Nanobody variants against human CPPED1

The starting design was a 119-residue nanobody (VHH) directed at the human serine/threonine-protein phosphatase CPPED1. All structures and binding outcomes described here were computed rather than measured.

Target sequence: MSAAEAGGVFHRARGRTLAAFPAEKESEWKGPFYFILGADPQFGLIKAWSTGDCDNGGDEWEQEIRLTEQAVQAINKLNPKPKFFVLCGDLIHAMPGKPWRTEQTEDLKRVLRAVDRAIPLVLVSGNHDIGNTPTAETVEEFCRTWGDDYFSFWVGGVLFLVLNSQFYENPSKCPSLKQAQDQWLDEQLSIARQRHCQHAIVFQHIPLFLESIDEDDDYYFNLSKSTRKKLADKFIHAGVKVVFSGHYHRNAGGTYQNLDMVVSSAIGCQLGRDPHGLRVVVVTAEKIVHRYYSLDELSEKGIEDDLMDLIKKK

Starting nanobody: QVQLQESGGGLVQPGGSLRLSCAASGFYFDDHFMSWVRQAPGEGREWVSSISQKGEYKYYADSVKGRFTIARDNVKNTLYLLMDSLKSDDTAVYYCARLYARGMTHDSWGQGTQVTVSS

Folding the sequences together gives this model.
């Protein structure tokens, strides 16, 4: 019996896979289905941002607790249930070694225990979860706490890839770990080509780009031009249709050839005018359709009829 | 061009009240957290208060909590600080500042308005 099962906690990714979705049961198309994407609950950021002191852990996170509880309750009301709930990085605000990190972590675990046990949780690492410059030690801490930092899983003939995008931003203190992910990623992308999967989808915290593949480097909110082009070209060659990210705390995105970059706004602190929210992502045999909802809209009105029709299509 | 213009400062006796205003232009005001920061003579800048985009989150330094109130009017693009129960330690130049998310730092300041609390 795992600690997750005994404590009412979610299944953690292990062995570069997610046990909630055994590959032998998910290899063939079984759509349509949908999942919920949230990003950046980032317990501690609202206060830290408000005081101009984001380099320390943030000593208050009551608002992020309330917002994330609201998100969980909205998800739990959905019928039919989503296939999974993915949190696309920056689970907490305090980086490794910063004050309040333990307390923020325990509070997020408590809030996530309230997610309906029939809805698997998919956790993506963000720069606040593993540090801006990850080390073997910070990656190990994340994996011990939340599960593997990169892994893949299948749902209804669709391959999902979860990446540790901080290795693409700054691998200087863990180059062998980046090399291991690169090798693993090439293998997964080869599988995507060979198996004729219905779709291939990537989750990573840092967006490839915010509007255009050719945009200027931002040095924080996007990956460098050379890096993002290399990754985008690998994804396109393998038939990946969309990358979902957080990190920007604003809705953004664009298209490069056949690849969509979708940046989703935050559950927690907003850095623009978007409401606190979640993204509903519907997967049909032909396409992937998604829409951002405020927490209030989703809780009060549920999923709009056009998306619900796609989910229930016979 | 981002422009922030503070007003409403002045001379007041201890225990008195003032209302500071900051007129904002050159950017989408309701996209940003806004702050008040003050600087006493010979001192560094001290964060006073911040307010979120729609006013739903308000934060105060311990030195002013319970005495100062931050507010914003997103129709008029104006930030306010209502200061009550003023003390001599509140004497400072008060600046309006925009919190800009690129780089996650303050990037714009006004010229400031002088508040002087003296008996």
């Amino acid at each position: 019996m795992s600690a997750a099962e005994a404590g009412g906690v979610f299944h953690r990714a292990r062995g570069r896979t997610l046990a909630a979705f055994p590959a032998e049961k998910e290899s063939e198309w079984k759509g349509p289905f949908y999942f919920i994407l949230g990003a950046d609950p980032q317990f501690g950021l609202i206060k830290a941002w408000s005081t101009g002191d984001c380099d320390n852990g943030g000593d208050e996170w009551e608002q992020e607790i309330r917002l994330t509880e609201q998100a969980v309750q909205a998800i739990n009301k959905l019928n039919p249930k989503p296939k999974f709930f993915v949190l696309c990085g920056d689970l907490i605000h305090a980086m490794p070694g910063k004050p309040w990190r333990t307390e923020q972590t325990e509070d997020l675990k408590r809030v996530l225990r309230a997610v309906d046990r029939a809805i698997p949780l998919v956790l993506v690492s963000g720069n606040h979860d593993i540090g801006n410059t990850p080390t073997a030690e910070t990656v190990e801490e994340f994996c011990r706490t939340w599960g593997d930092d990169y892994f893949s899983f299948w749902v209804g003939g669709v391959l999902f890839l979860v990446l540790n995008s901080q290795f693409y931003e700054n691998p200087s203190k863990c180059p062998s770990l980046k090399q291991a992910q690169d090798q693993w990623l090439d293998e997964q992308l080869s599988i995507a080509r060979q198996r004729h999967c219905q779709h291939a989808i990537v989750f990573q915290h840092i967006p490839l780009f915010l509007e255009s593949i050719d945009e200027d480097d931002d040095y924080y909110f996007n990956l460098s031009k050379s890096t993002r082009k290399k990754l985008a070209d690998k994804f396109i060659h393998a038939g990946v249709k969309v990358v979902f990210s957080g990190h920007y705390h604003r809705n953004a995105g664009g298209t490069y050839q056949n690849l969509d970059m979708v940046v989703s706004s935050a559950i927690g602190c907003q850095l623009g005018r978007d409401p606190h929210g979640l993204r509903v992502v519907v997967v049909t045999a032909e396409k992937i359709v998604h829409r951002y909802y405020s927490l209030d809209e989703l809780s009060e009105k549920g999923i709009e009829d056009d998306l619900m029709d796609l989910i229930k299509k016979k | 061009q981002v422009q922030l213009q503070e007003s409403g400062g002045g001379l007041v006796q201890p225990g008195g009240s003032l209302r500071l205003s900051c007129a904002a232009s050159g950017f989408y005001f309701d996209d940003h957290f806004m702050s008040w920061v003050r600087q006493a003579p010979g001192e560094g800048r001290e964060w006073v208060s911040s307010i979120s985009q729609k006013g739903e989150y308000k934060y105060y330094a311990d030195s002013v909590k319970g005495r100062f109130t931050i507010a914003r009017d997103n129709v008029k693009n104006t930030l306010y600080l209502l200061m009550d129960s003023l003390k001599s330690d509140d004497t400072a130049v008060y600046y309006c500042a925009r919190l800009y998310a690129r780089g996650m730092t303050h990037d714009s300041w006004g010229q400031g308005t002088q508040v002087t609390v003296s008996s």

Residues are numbered sequentially along each chain, without an antibody numbering scheme.

The binder gathered Phe33, Trp47, Ser50, Tyr59, Leu99, Ala101 and Met104 around a helical stretch of the target, from Ile46 to Thr51. Polar contacts accompanied this packing. In CDR1, Asp30 and Asp31 paired with target Arg273. In CDR2, Gln53 hydrogen-bonded to the backbone of a target loop and Tyr57 to target His276. In CDR3, Arg102 paired with target Asp218. Each mutant was made from, and compared with, the best design up to that point, called the parent.

1. Y57R/M104K put positive charges in place of Tyr57, which touched target Ile46, Gln63 and His276, and Met104, which lay against target Trp49 and Cys54. Compared with the parent, the mutant showed essentially no change in predicted affinity. It sat differently, however: Arg57 met target Trp100 and formed a salt bridge with target Glu103, while Lys104 had no lasting partner. The tie therefore said little about either position in the original pose. The parent was kept.

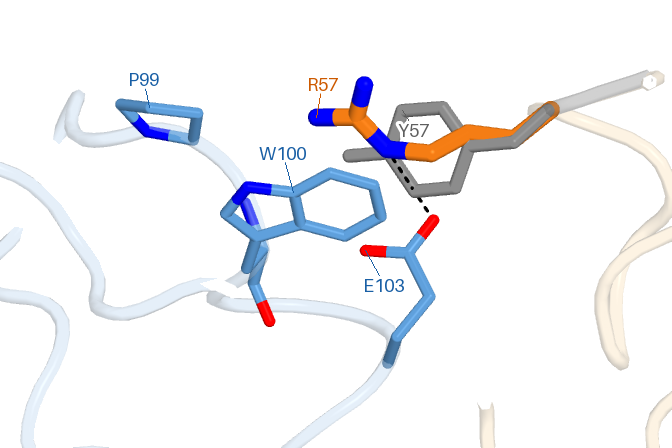
Y57R near target Pro99, Trp100 and Glu103, with the old binder overlaid on the new pose, the old side chain gray, the new one orange and target residues blue. The close-ups each come from a single predicted structure, whose polar contacts are dashed; the text follows the consensus of the predictions, so the two can differ.

2. F33M replaced a CDR1 ring that rested on target Trp49, Ser50 and Cys269. The predicted effect on binding was strongly unfavorable. The mutant could not be placed reliably on the target, suggesting that flexible methionine was a poor stand-in for a flat aromatic face against the helix.

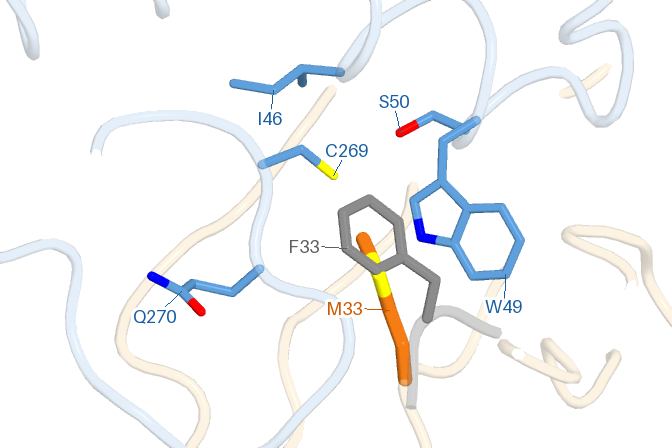
F33M with target Ile46, Trp49, Ser50, Cys269 and Gln270.

3. Y28E/F33W changed Tyr28, which had no consistent target contact, and enlarged the ring at position 33 beside the helix. This variant probably bound better, according to the prediction, and became the parent. Glu28 formed a salt bridge with target Arg273. Trp33 kept target Trp49 and Ser50 and exchanged Cys269 for Ile46, which binder Tyr57 no longer touched. Either the charge pair or the broader ring could have helped, as neither was tested alone.

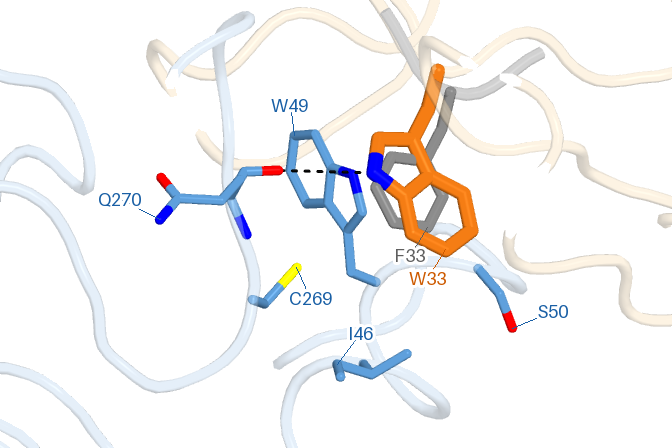
F33W with target Ile46, Trp49, Ser50, Cys269 and Gln270.

4. M104K placed a charge where methionine now touched target Leu45, Trp49, Cys54 and Leu271. In the calculations, the substitution appeared neutral, and it was not kept. Lys104 made no persistent contact, but binder Arg102 gained packing against target Tyr219 and Tyr220 and a hydrogen bond to the Tyr219 backbone. These additions may have offset the lost nonpolar contact.

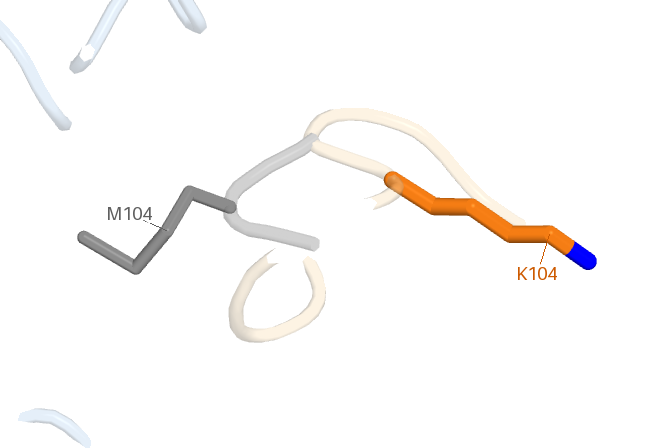
M104K, with the old binder overlaid on the new pose and no target residue near enough to draw.

5. Y57H put a smaller ring in place of the tyrosine that lay against target Gln63 and His276 and hydrogen-bonded to the latter. The variant was expected to lose much of its affinity, and no dependable binding arrangement emerged. Histidine may have been too short to supply the hydrogen bond used in the parent's pose.

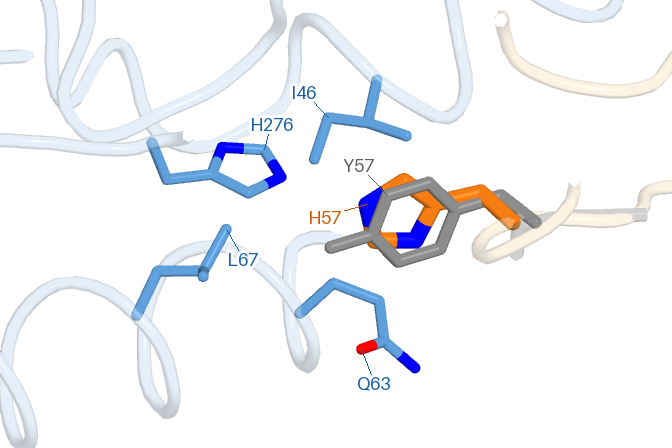
Y57H with target Ile46, Gln63, Leu67 and His276.

6. Y57N exchanged the same tyrosine, beside target Gln63 and His276, for a small amide. Relative to the parent, the mutant showed a large loss of predicted affinity. Its placement was also uncertain. Hydrogen-bonding ability alone seemed insufficient here without tyrosine's reach and packing surface.

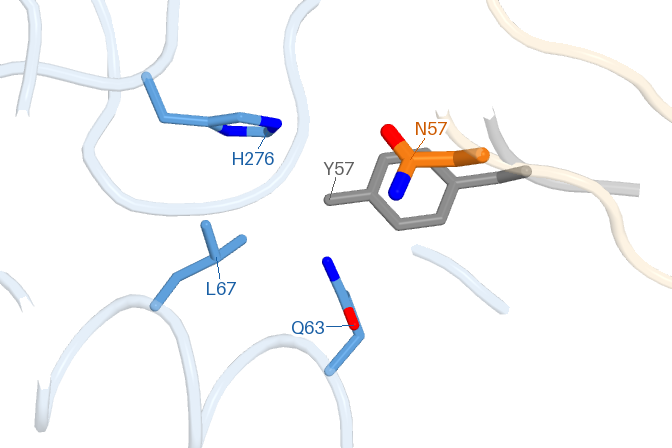
Y57N with target Gln63, Leu67 and His276.

7. M104F brought an aromatic ring to methionine's site against target Leu45, Trp49, Cys54 and Leu271. The predicted effect on binding was negligible, so the parent stayed. Phe104 retained target Trp49 and Cys54 and reached Tyr220, but gave up Leu45 and Leu271, while binder Asp30 gained packing against target Arg273. This looked like an even trade.

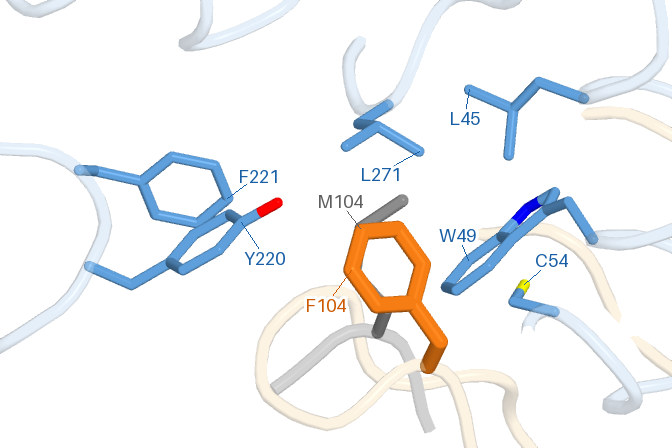
M104F with target Leu45, Trp49, Cys54, Tyr220, Phe221 and Leu271.

8. M104W offered a larger ring system to the same four target residues. By the prediction, this variant probably bound better, and it became the parent. Trp104 preserved all of methionine's partners and added target Tyr220 and Phe221. The indole was apparently broad enough to span the helix and the aromatic loop without the trade that phenylalanine had made.

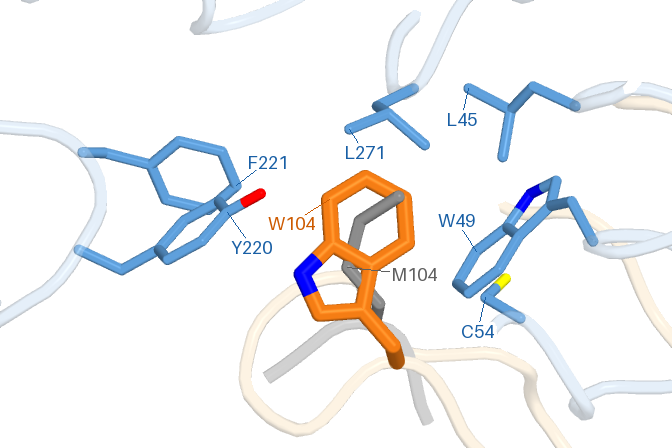
M104W with target Leu45, Trp49, Cys54, Tyr220, Phe221 and Leu271.

9. R102L replaced the CDR3 arginine that held target Asp218 through a salt bridge, packing and a backbone hydrogen bond. In the calculations, it appeared to compromise binding severely. Leu102 settled against target Tyr220 and Phe221. Elsewhere, binder Asp31 lost its hydrogen bond to the backbone of target Arg273, and binder Gln53 and Tyr57 lost packing against target Gly272 and His276, respectively. The charge pair may thus have steadied the wider interface in a way that nonpolar contact could not.

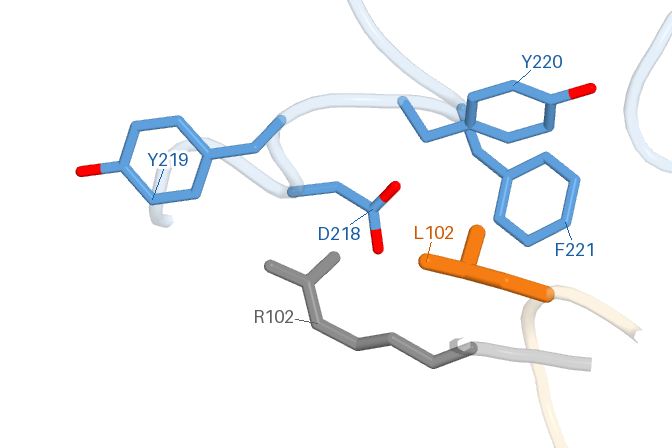
R102L with target Asp218, Tyr219, Tyr220 and Phe221.

10. Q53K changed the CDR2 glutamine that hydrogen-bonded to the backbone of target Gln270 and Gly272. The variant was expected to lose substantial affinity, and the model found no trustworthy pose. An amide can both donate and accept hydrogen bonds, whereas charged lysine only donates, so it plausibly fitted this stretch of backbone poorly.

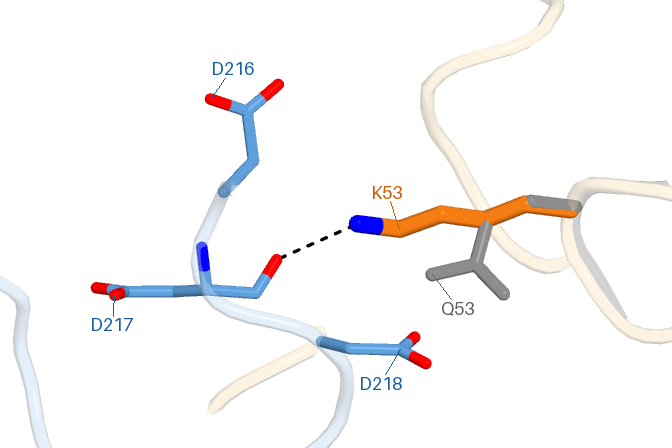
Q53K near target Asp216, Asp217 and Asp218, with the old binder overlaid on the new pose.

11. A101W greatly enlarged a CDR3 residue that touched target Phe221 and Leu271. Against the parent, the mutant showed about the same predicted affinity and was not carried forward. Trp101 kept both partners and added target Arg250. The contacts alone did not explain why this brought no gain.

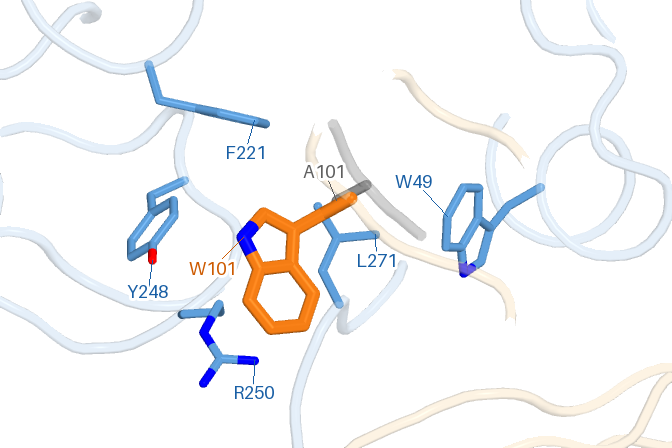
A101W with target Trp49, Phe221, Tyr248, Arg250 and Leu271.

12. A101F put a single ring on that alanine, next to target Phe221 and Leu271. The predicted effect was favorable, and the mutant became the parent. Phe101 held both partners and reached target Arg250 and Tyr248, the latter missed by tryptophan. Binder Arg102 lost its packing against target Asp218 but kept the salt bridge. Shape seemed to matter more than bulk at position 101.

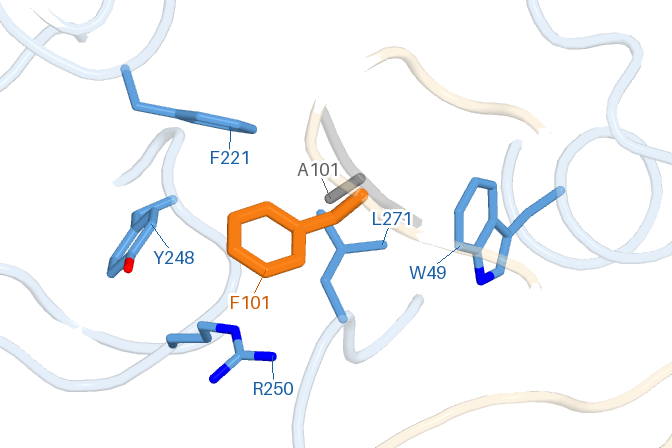
A101F with target Trp49, Phe221, Tyr248, Arg250 and Leu271.

13. Y57H was made in this newer parent, where the tyrosine still contacted target Gln63 and His276. The variant probably bound far worse, as computed, and had no well-defined placement. The added CDR3 packing apparently could not make up for the missing tyrosine.

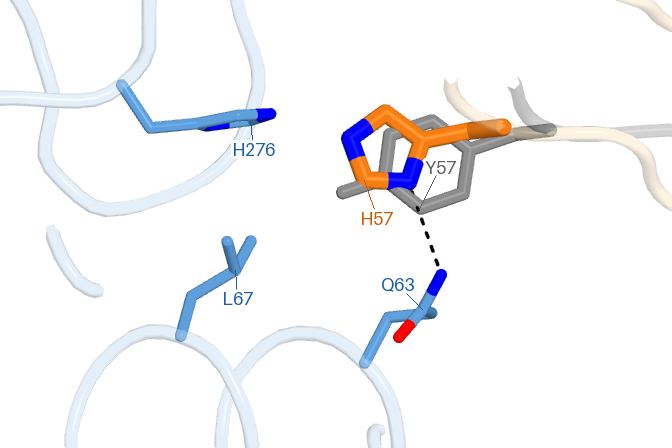
Y57H with target Gln63, Leu67 and His276.

14. S50N/R102W altered binder Ser50, which touched target Ser50 and hydrogen-bonded to its backbone, and binder Arg102, the partner of target Asp218. In the calculations, the pair appeared to weaken binding greatly, leaving no reliable complex to inspect. Crowding at the helix, loss of the salt bridge, or both could have been responsible.

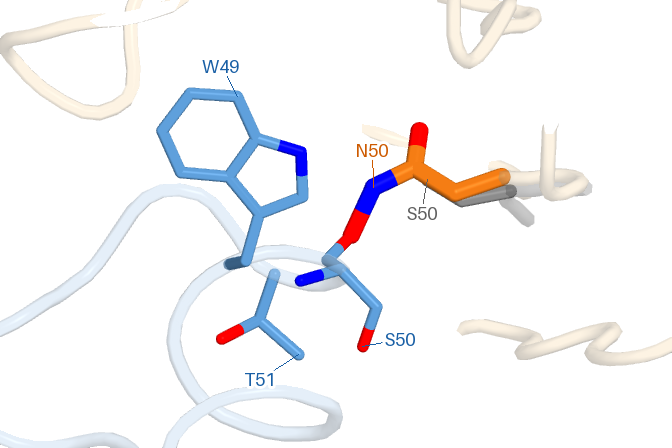
Binder substitution S50N with target Trp49, Ser50 and Thr51.

The best design overall was mutant 12, which carried Y28E/F33W/A101F/M104W. It ranked far above the starting design, and its interface was predicted with confidence.

Final nanobody: QVQLQESGGGLVQPGGSLRLSCAASGFEFDDHWMSWVRQAPGEGREWVSSISQKGEYKYYADSVKGRFTIARDNVKNTLYLLMDSLKSDDTAVYYCARLYFRGWTHDSWGQGTQVTVSS

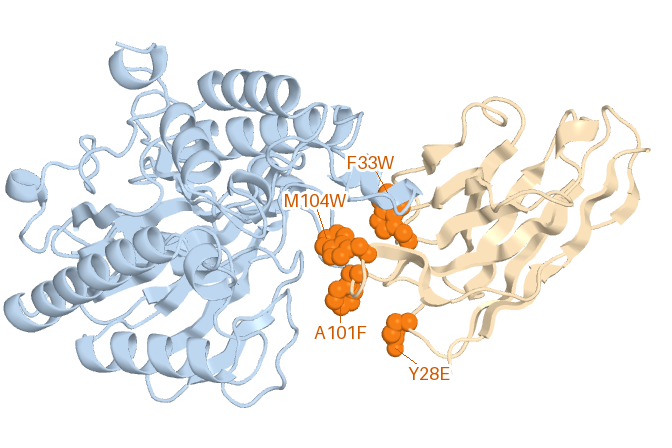
The whole final complex, with the target pale blue, the binder pale orange and side chains that differ from the start as orange spheres.

Against CPPED1, the predictions favored aromatic side chains matched to each site: tryptophan at binder position 104, bridging the target helix and Tyr220 and Phe221, and phenylalanine at 101, reaching target Tyr248. Tryptophan at 33 suited the helix, although its gain was shared with Y28E. Binder Trp47, Ser50, Tyr59 and Leu99 also lined the helix but were never varied individually.

Around this core, the predictions favored acidic binder residues at 28, 30 and 31 facing target Arg273, glutamine at 53 for the target backbone, tyrosine at 57 for target His276, and arginine at 102 for target Asp218. They argued against methionine at 33, lysine at 53, shorter polar residues at 57, and trading the salt bridge at 102 for hydrophobic contact.